The target is bS16, a protein of the small ribosomal subunit, from Wolbachia pipientis subsp. Culex pipiens. Its site is a surface of loops, strands and part of a helix, where lysines and arginines lie among aromatic and other nonpolar side chains.

Target sequence: MAVKIRLARFGAKKRPFYRIVVADSRAPRDGRFIERIGQYDPMLPKDNKNRVVVKADRLKHWLSVGAQATERVMWFIKKGIVDLETESKKIEKKKVEKVQGQEA

The starting design, and first lead, was a helical minibinder of 67 residues: SRRLKNRIRRRIRRYRRRFRDNPEAQYVFDRFQEWLDEVPASFPAELRDVHRYLESTARQFAREAAQ

Computed backbone of the complex, before any changes:
Amino acid sequence: MAVKIRLARFGAKKRPFYRIVVADSRAPRDGRFIERIGQYDPMLPKDNKNRVVVKADRLKHWLSVGAQATERVMWFIKKGIVDLETESKKIEKKKVEKVQGQEA
Amino acid sequence: SRRLKNRIRRRIRRYRRRFRDNPEAQYVFDRFQEWLDEVPASFPAELRDVHRYLESTARQFAREAAQ
Repeated sequence: MAVKIRLARFGAKKRPFYRIVVADSRAPRDGRFIERIGQYDPMLPKDNKNRVVVKADRLKHWLSVGAQATERVMWFIKKGIVDLETESKKIEKKKVEKVQGQEA
Repeated sequence: SRRLKNRIRRRIRRYRRRFRDNPEAQYVFDRFQEWLDEVPASFPAELRDVHRYLESTARQFAREAAQ
């Protein structure tokens, strides 16, 4: 069973809004999910801190147990929109000597 | 796809021009432009969402203008 961290469409027909969810990869994109760990509101201004909100500890947990983030979720991580603690980056470099890594 | 992203960009430009006397429409189309710019061309599902919501929104502004 593959577990994915992905965007799920949510919200009204005229209002774009996404949830960031952990779900079985076989589940419908808009269907059941295991855990909601964040949200993405693309209609907020780019500098609004509420535009992308992710529970960083839940993201770290799911990644650590092998969940695979989709390319779009990885894009948010790479752009620094999801702040995985600075100490985690230092520990990730030390852990990266072990884990290496960061996925794109 | 890149074709879809370029098409959406042209549509936003036309709507901004069409509704240039409507500050609310200008603000909203600016939000669509920022959204579009953020979405890589390799994510067609989200580009289709941008397109669908954009057209629905433009129809709403056109309806309000015709009141």

All structures and binding outcomes here were predicted by computer, not measured.

The first mutant combined binder replacements Glu34 to Tyr, Trp35 to Val and Phe43 to Asp. In helix 2, Glu34 had hydrogen-bonded to the backbone of target Lys46, while Trp35 lay against target Pro16, Tyr18, Pro42 and Met43 and hydrogen-bonded to Tyr40. Phe43, in the following loop, had rested on target Glu71 and Arg72. This variant was predicted to be a far weaker binder than the current lead, and it had no reliable bound position. Losing the broad indole ring was a plausible cause, though not an isolated one.

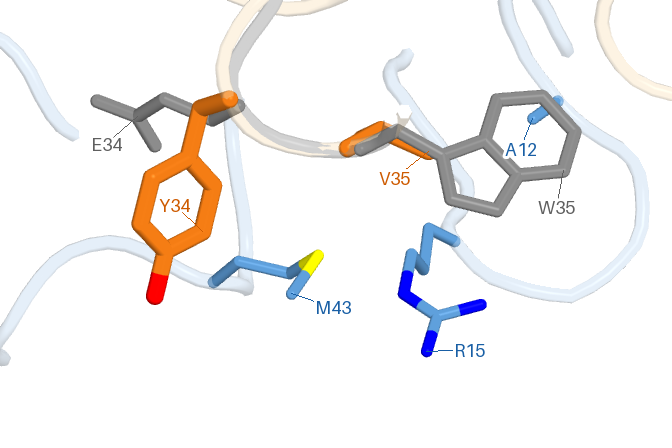
Trp35 to Val and Glu34 to Tyr near target Ala12, Arg15 and Met43, with the old binder overlaid on the new pose (old side chains gray, new orange, target residues blue). Each close-up shows one of several predicted models, with close polar atoms joined by dashes; the text counts only contacts that most of the models share.

Next came Tyr27 to Met and Asp49 to Phe. Tyr27 had grazed target Pro45, and Asp49, in helix 3, had made a salt bridge to target Arg9 and a hydrogen bond to target Tyr18. The modelled complex was about as tight as that of the current lead, which was kept. Met27 made no lasting contact, while Phe49 covered target Arg9, Pro16 and Tyr18, so new packing may have offset the lost polar bonds.

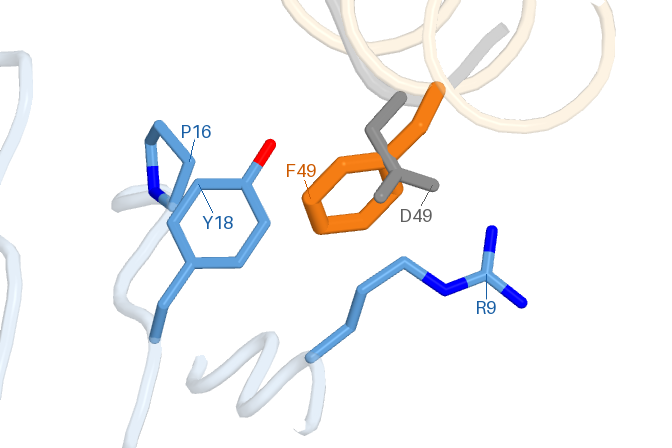
Asp49 to Phe with target Arg9, Pro16 and Tyr18.

Ala45 to Glu and Tyr53 to Phe both altered helix 3. Ala45 had just reached target Arg29, and Tyr53 had lain along the target loop from Lys13 to Pro16. In the prediction this mutant behaved as an improved binder, and it became the current lead. Glu45 still only brushed Arg29, while Phe53 met target Arg9, Lys14, Arg15 and Pro16. Either the added negative charge near a basic surface or the ring's altered fit could have helped.

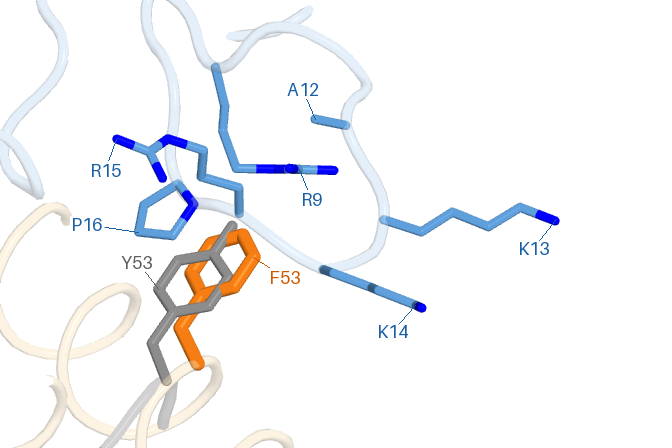
Tyr53 to Phe with target Arg9 and the loop from Ala12 to Pro16.

Glu38 to Tyr was paired with Phe53 to Glu. Glu38, in helix 2, had hydrogen-bonded to target Tyr40, paired with Arg51 and leaned on Trp75, while Phe53 had covered target Arg9 and Lys14 to Pro16. Predicted affinity was classed as compromised. Tyr38 settled among target residues including Tyr40, Trp75, Phe76 and Ile81, and Glu53 bridged to target Arg9 but left Lys14 and Arg15. The gains apparently did not repay the loss of polar bonds at one position and a ring at the other.

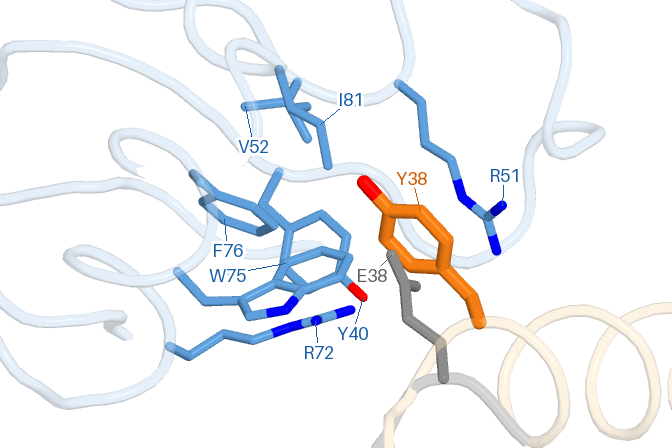
Glu38 to Tyr with target Tyr40, Arg51, Arg72, Trp75, Phe76 and Ile81.

Another mutant carried Trp35 to Phe, Pro40 to Trp and Phe53 to Glu. Trp35 had sat on target Pro16, Tyr18 and Pro42, the binder's loop residue Pro40 had skimmed target Arg72, and Phe53 had lined the target's Lys14 loop. The set amounted to a large downgrade in predicted binding, with no dependable docked structure. Shrinking one ring and removing another around target Pro16 may have undone a shared nonpolar patch.

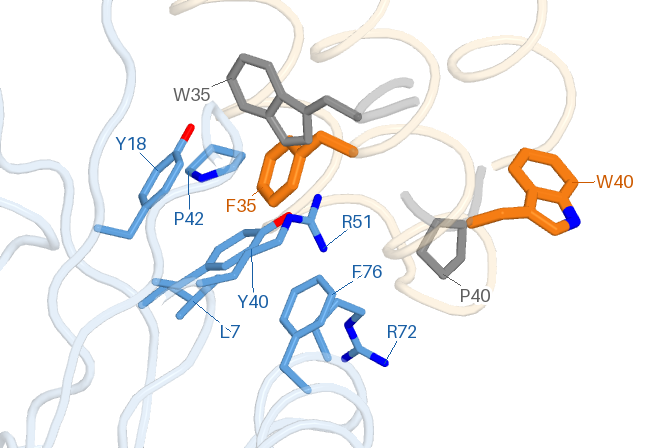
Trp35 to Phe and Pro40 to Trp with target Tyr18, Tyr40, Pro42 and Arg72.

Arg18 to Ile, Phe43 to Asn and Ser56 to Gln followed. Of the old residues, only Phe43 had steadily touched the target, at Glu71 and Arg72. Computed affinity increased, and this mutant became the current lead. Ile18, in helix 1, had no steady partner, Asn43 grazed target Arg72, and Gln56 grazed target Lys14. Nearby, binder Pro40, Glu45 and Glu46 gained packing against target Glu71, Arg29 and Arg72, respectively. The loop region may have seated better, but no single replacement could be credited.

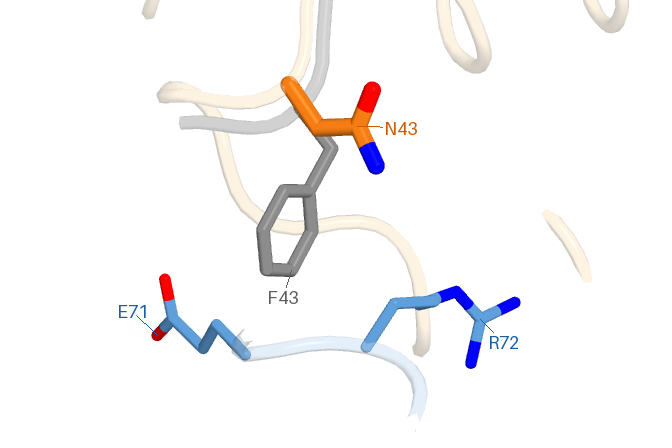
Phe43 to Asn with target Glu71 and Arg72.

Phe53 to Tyr and Gln56 to Ser restored two starting residues. Phe53 had contacted target Arg9 and Lys14 to Pro16, and Gln56 had lightly touched Lys14. The variant was predicted to bind far more weakly than the current lead and could not be placed with confidence. The contacts did not explain this. Since the starting design had docked with both residues, their effect probably depended on the surrounding sequence.

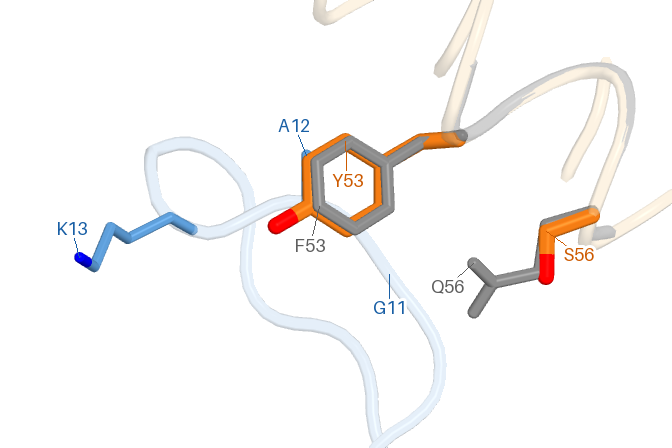
Phe53 to Tyr and Gln56 to Ser near target Gly11, Ala12 and Lys13, with the old binder overlaid on the new pose.

Trp35 to Arg came with Asp49 to Val. Trp35 had covered target Pro16, Tyr18, Pro42 and Met43, while Asp49 had touched target Arg9, hydrogen-bonded to Tyr18 and paired with Arg29. The complex was expected to be far looser than with the current lead, and its geometry was uncertain. Arginine likely suited the nonpolar patch poorly, and valine could make neither polar bond. Both also made the binder more positive against an already basic target.

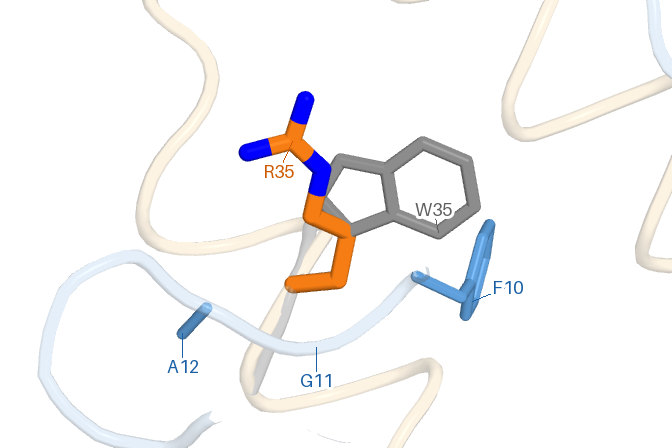
Trp35 to Arg near target Phe10, Gly11 and Ala12, with the old binder overlaid on the new pose.

The next replacements were Asn43 to Tyr and Arg52 to Tyr. Asn43 had made marginal contact with target Arg72, and Arg52 had held its positive charge close to target Arg9. The mutant behaved as a compromised binder in the model. Tyr43 leaned on Arg72 and Tyr52 found no steady partner. Binder Glu38 lost its hydrogen bond to target Tyr40, and binder Phe53 lost target Arg9 and Lys14. These shifts may have outweighed both the relief of repulsion and new hydrogen bonds elsewhere.

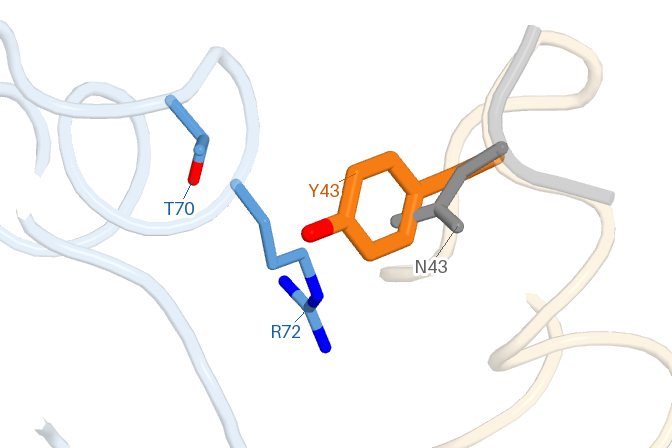
Asn43 to Tyr with target Thr70 and Arg72.

Glu34 to Asp was tried with Arg52 to Glu. Glu34 had rested against target Lys46, and Arg52 had faced target Arg9. Predicted affinity fell in the improved class, making this the current lead. Asp34 kept the Lys46 contact, Glu52 formed a salt bridge with Arg9, and binder Asp49 regained its own bridge to that arginine. Turning repulsion into attraction was the likeliest explanation, although the two replacements arrived together.

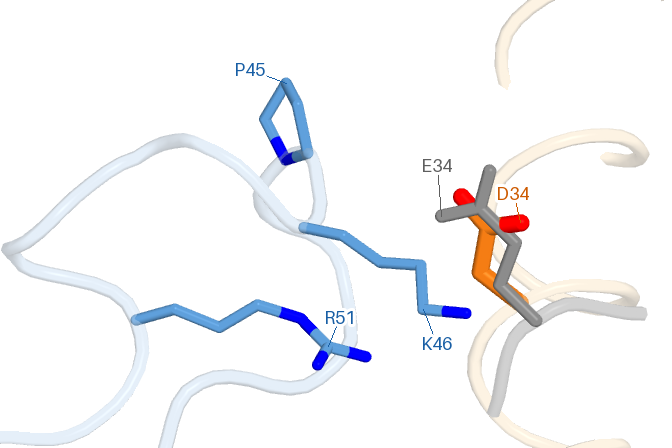
Glu34 to Asp with target Pro45, Lys46 and Arg51.

Val28 to Asp and Phe32 to Tyr changed helix 2 beside target Met43, which Val28 had brushed and Phe32 had pressed against. The pair was neutral for predicted binding and was not carried forward. Both new side chains contacted Met43, suggesting that this edge of the interface tolerated added polarity without profiting from it.

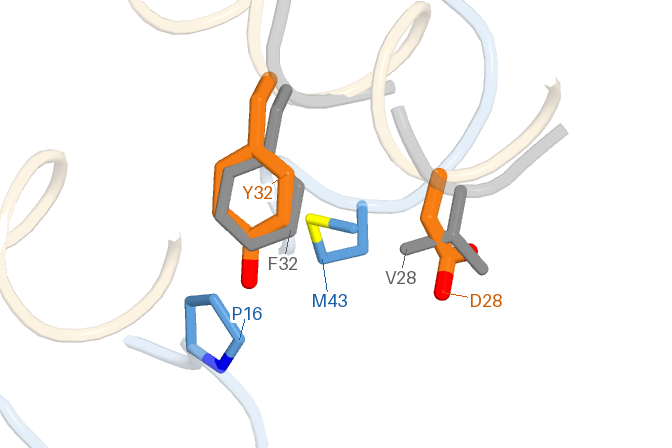
Phe32 to Tyr and Val28 to Asp with target Pro16 and Met43.

Asp34 to Glu was then combined with Phe53 to Asn. Asp34 had touched target Lys46, and Phe53 had spanned target Arg9, Lys14, Arg15 and Pro16. Computed affinity decreased sharply. Glu34 still reached Lys46, but Asn53 retained only Pro16, and binder Glu52 lost its bridge to target Arg9. A small amide probably could not cover the surface that a ring had covered.

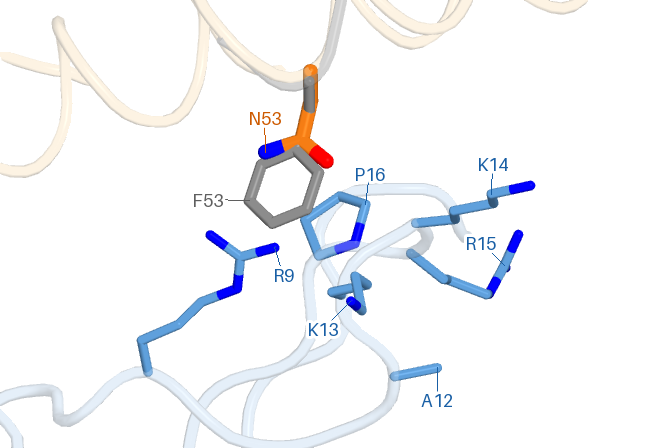
Phe53 to Asn with target Arg9 and the loop from Ala12 to Pro16.

Glu52 to Arg, Phe53 to Tyr and Gln56 to Ala all lay in helix 3. Glu52 had paired with target Arg9, Phe53 had lain over Arg9 and the Lys14 loop, and Gln56 had skimmed target Lys13 and Lys14. This variant was modelled as a far weaker binder than the current lead, without a trustworthy bound arrangement. Renewed repulsion at Arg9 may have contributed. As in an earlier mutant that fared badly, Tyr53 also coincided with the loss of Gln56.

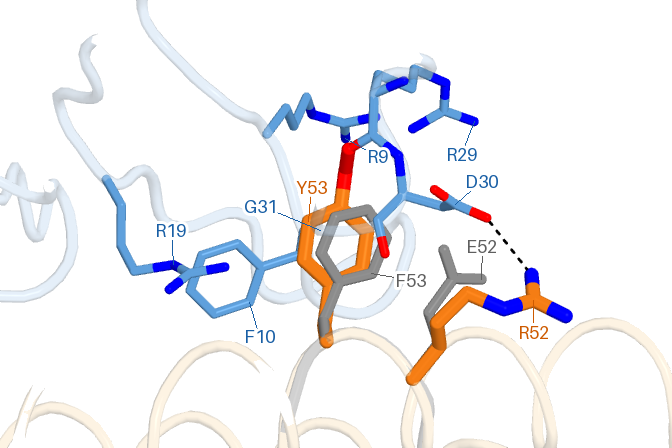
Phe53 to Tyr and Glu52 to Arg near target Arg9, Phe10, Arg19 and Arg29, with the old binder overlaid on the new pose.

Asp34 to Glu and Phe53 to Tyr revisited the residues touching target Lys46 and the patch of Arg9 and Lys14 to Pro16. The predicted complex was about as tight as with the current lead, which stayed. Glu34 kept Lys46, and Tyr53 kept the loop contacts, though not Arg9. This mutant differed from the Asn53 mutant only at position 53, so tyrosine was clearly favored over asparagine there, probably for its ring. It also suggested that the hydroxyl alone had not caused the earlier losses with Tyr53.

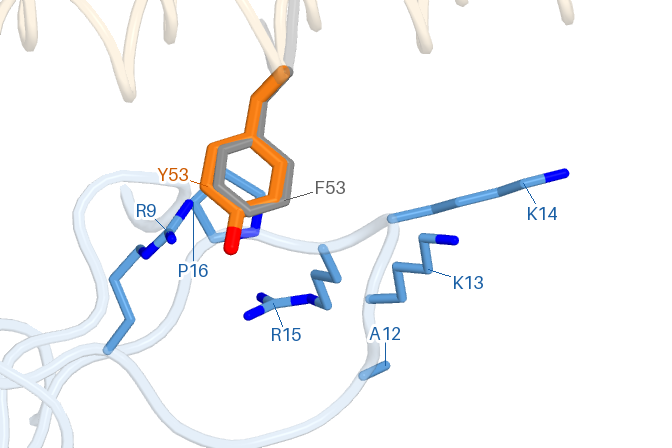
Phe53 to Tyr with target Arg9 and the loop from Ala12 to Pro16.

Glu38 to Gln accompanied Val39 to Asp. Glu38 had bridged target Arg51 and Arg72, hydrogen-bonded to Tyr40 and touched Trp75, whereas Val39, in the binder's loop, had scarcely reached Arg72. Predicted affinity was classed as severely compromised, and no convincing docking emerged. Glutamine lacked the charge for salt bridges, and an acid one position along apparently could not substitute, or itself disturbed the loop.

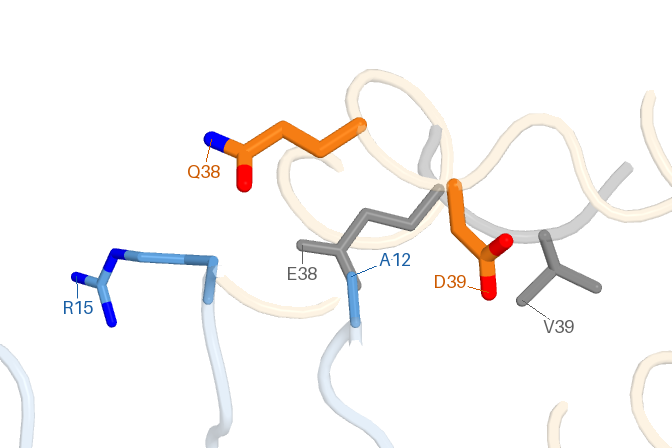
Glu38 to Gln and Val39 to Asp near target Ala12 and Arg15, with the old binder overlaid on the new pose.

Glu38 to Trp was joined by Ser42 to Lys and Asn43 to Glu. Glu38 had engaged target Tyr40, Arg51, Arg72 and Trp75, Ser42 had hydrogen-bonded to target Glu71, and Asn43 had grazed target Arg72. Together they were a downgrade to predicted binding. Trp38 packed widely, reaching target Val52, Trp75, Phe76 and Ile81, but Lys42 lost the hydrogen bond and Glu43 brought a like charge near Glu71. Binder Asp49 and Glu52 also lost their bridges to target Arg29 and Arg9, respectively. Again, broader packing seemed a poor trade for paired charges.

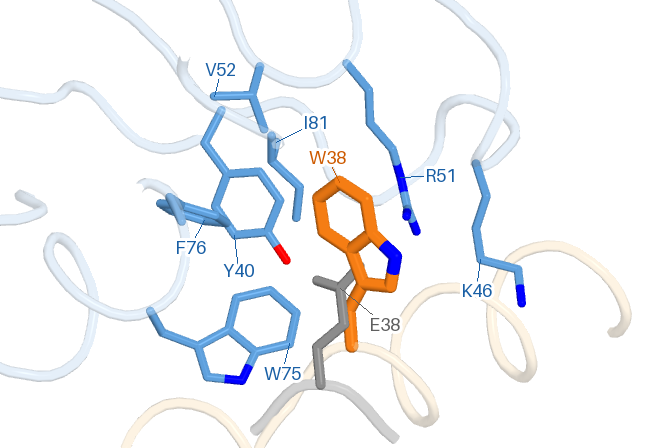
Glu38 to Trp with target Tyr40, Lys46, Arg51, Val52, Trp75, Phe76 and Ile81.

The best design was therefore the lead that arose from Glu34 to Asp and Arg52 to Glu, which also carried Arg18 to Ile, Phe43 to Asn, Ala45 to Glu, Tyr53 to Phe and Ser56 to Gln. It was predicted to bind far better than the starting design, with a confidently modelled interface.

Final sequence: SRRLKNRIRRRIRRYRRIFRDNPEAQYVFDRFQDWLDEVPASNPEELRDVHEFLEQTARQFAREAAQ

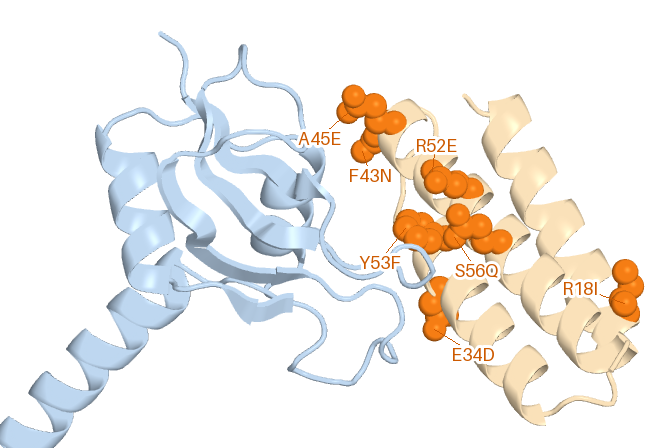
The whole final complex, with the target pale blue, the binder pale orange and side chains that differ from the start as orange spheres.

The predictions favored a binder with aromatic rings around target Pro16 and acids facing the target's arginines. The rings were Trp35, over target Pro16, Tyr18 and Pro42, and Phe53, along the target's Lys14 loop. Tyrosine was tolerated at 53 when binder Glu52 and Gln56 remained. The acids were Glu38 for target Arg51 and Arg72, Glu46 for target Arg72, Asp49 for target Arg9 and Arg29, and Glu52 for target Arg9, although position 49 also accepted phenylalanine in one mutant. At the edges, binder Arg31 and Phe32 covered target Met43, binder Asp34 met target Lys46, and binder Ser42 hydrogen-bonded to target Glu71.

With the caution that replacements were tested in groups, the predictions disfavored giving up tryptophan at 35, placing a nonaromatic polar residue at 53, removing the negative charge at 38 even for a larger contact surface, and setting a positive charge at 52 opposite target Arg9.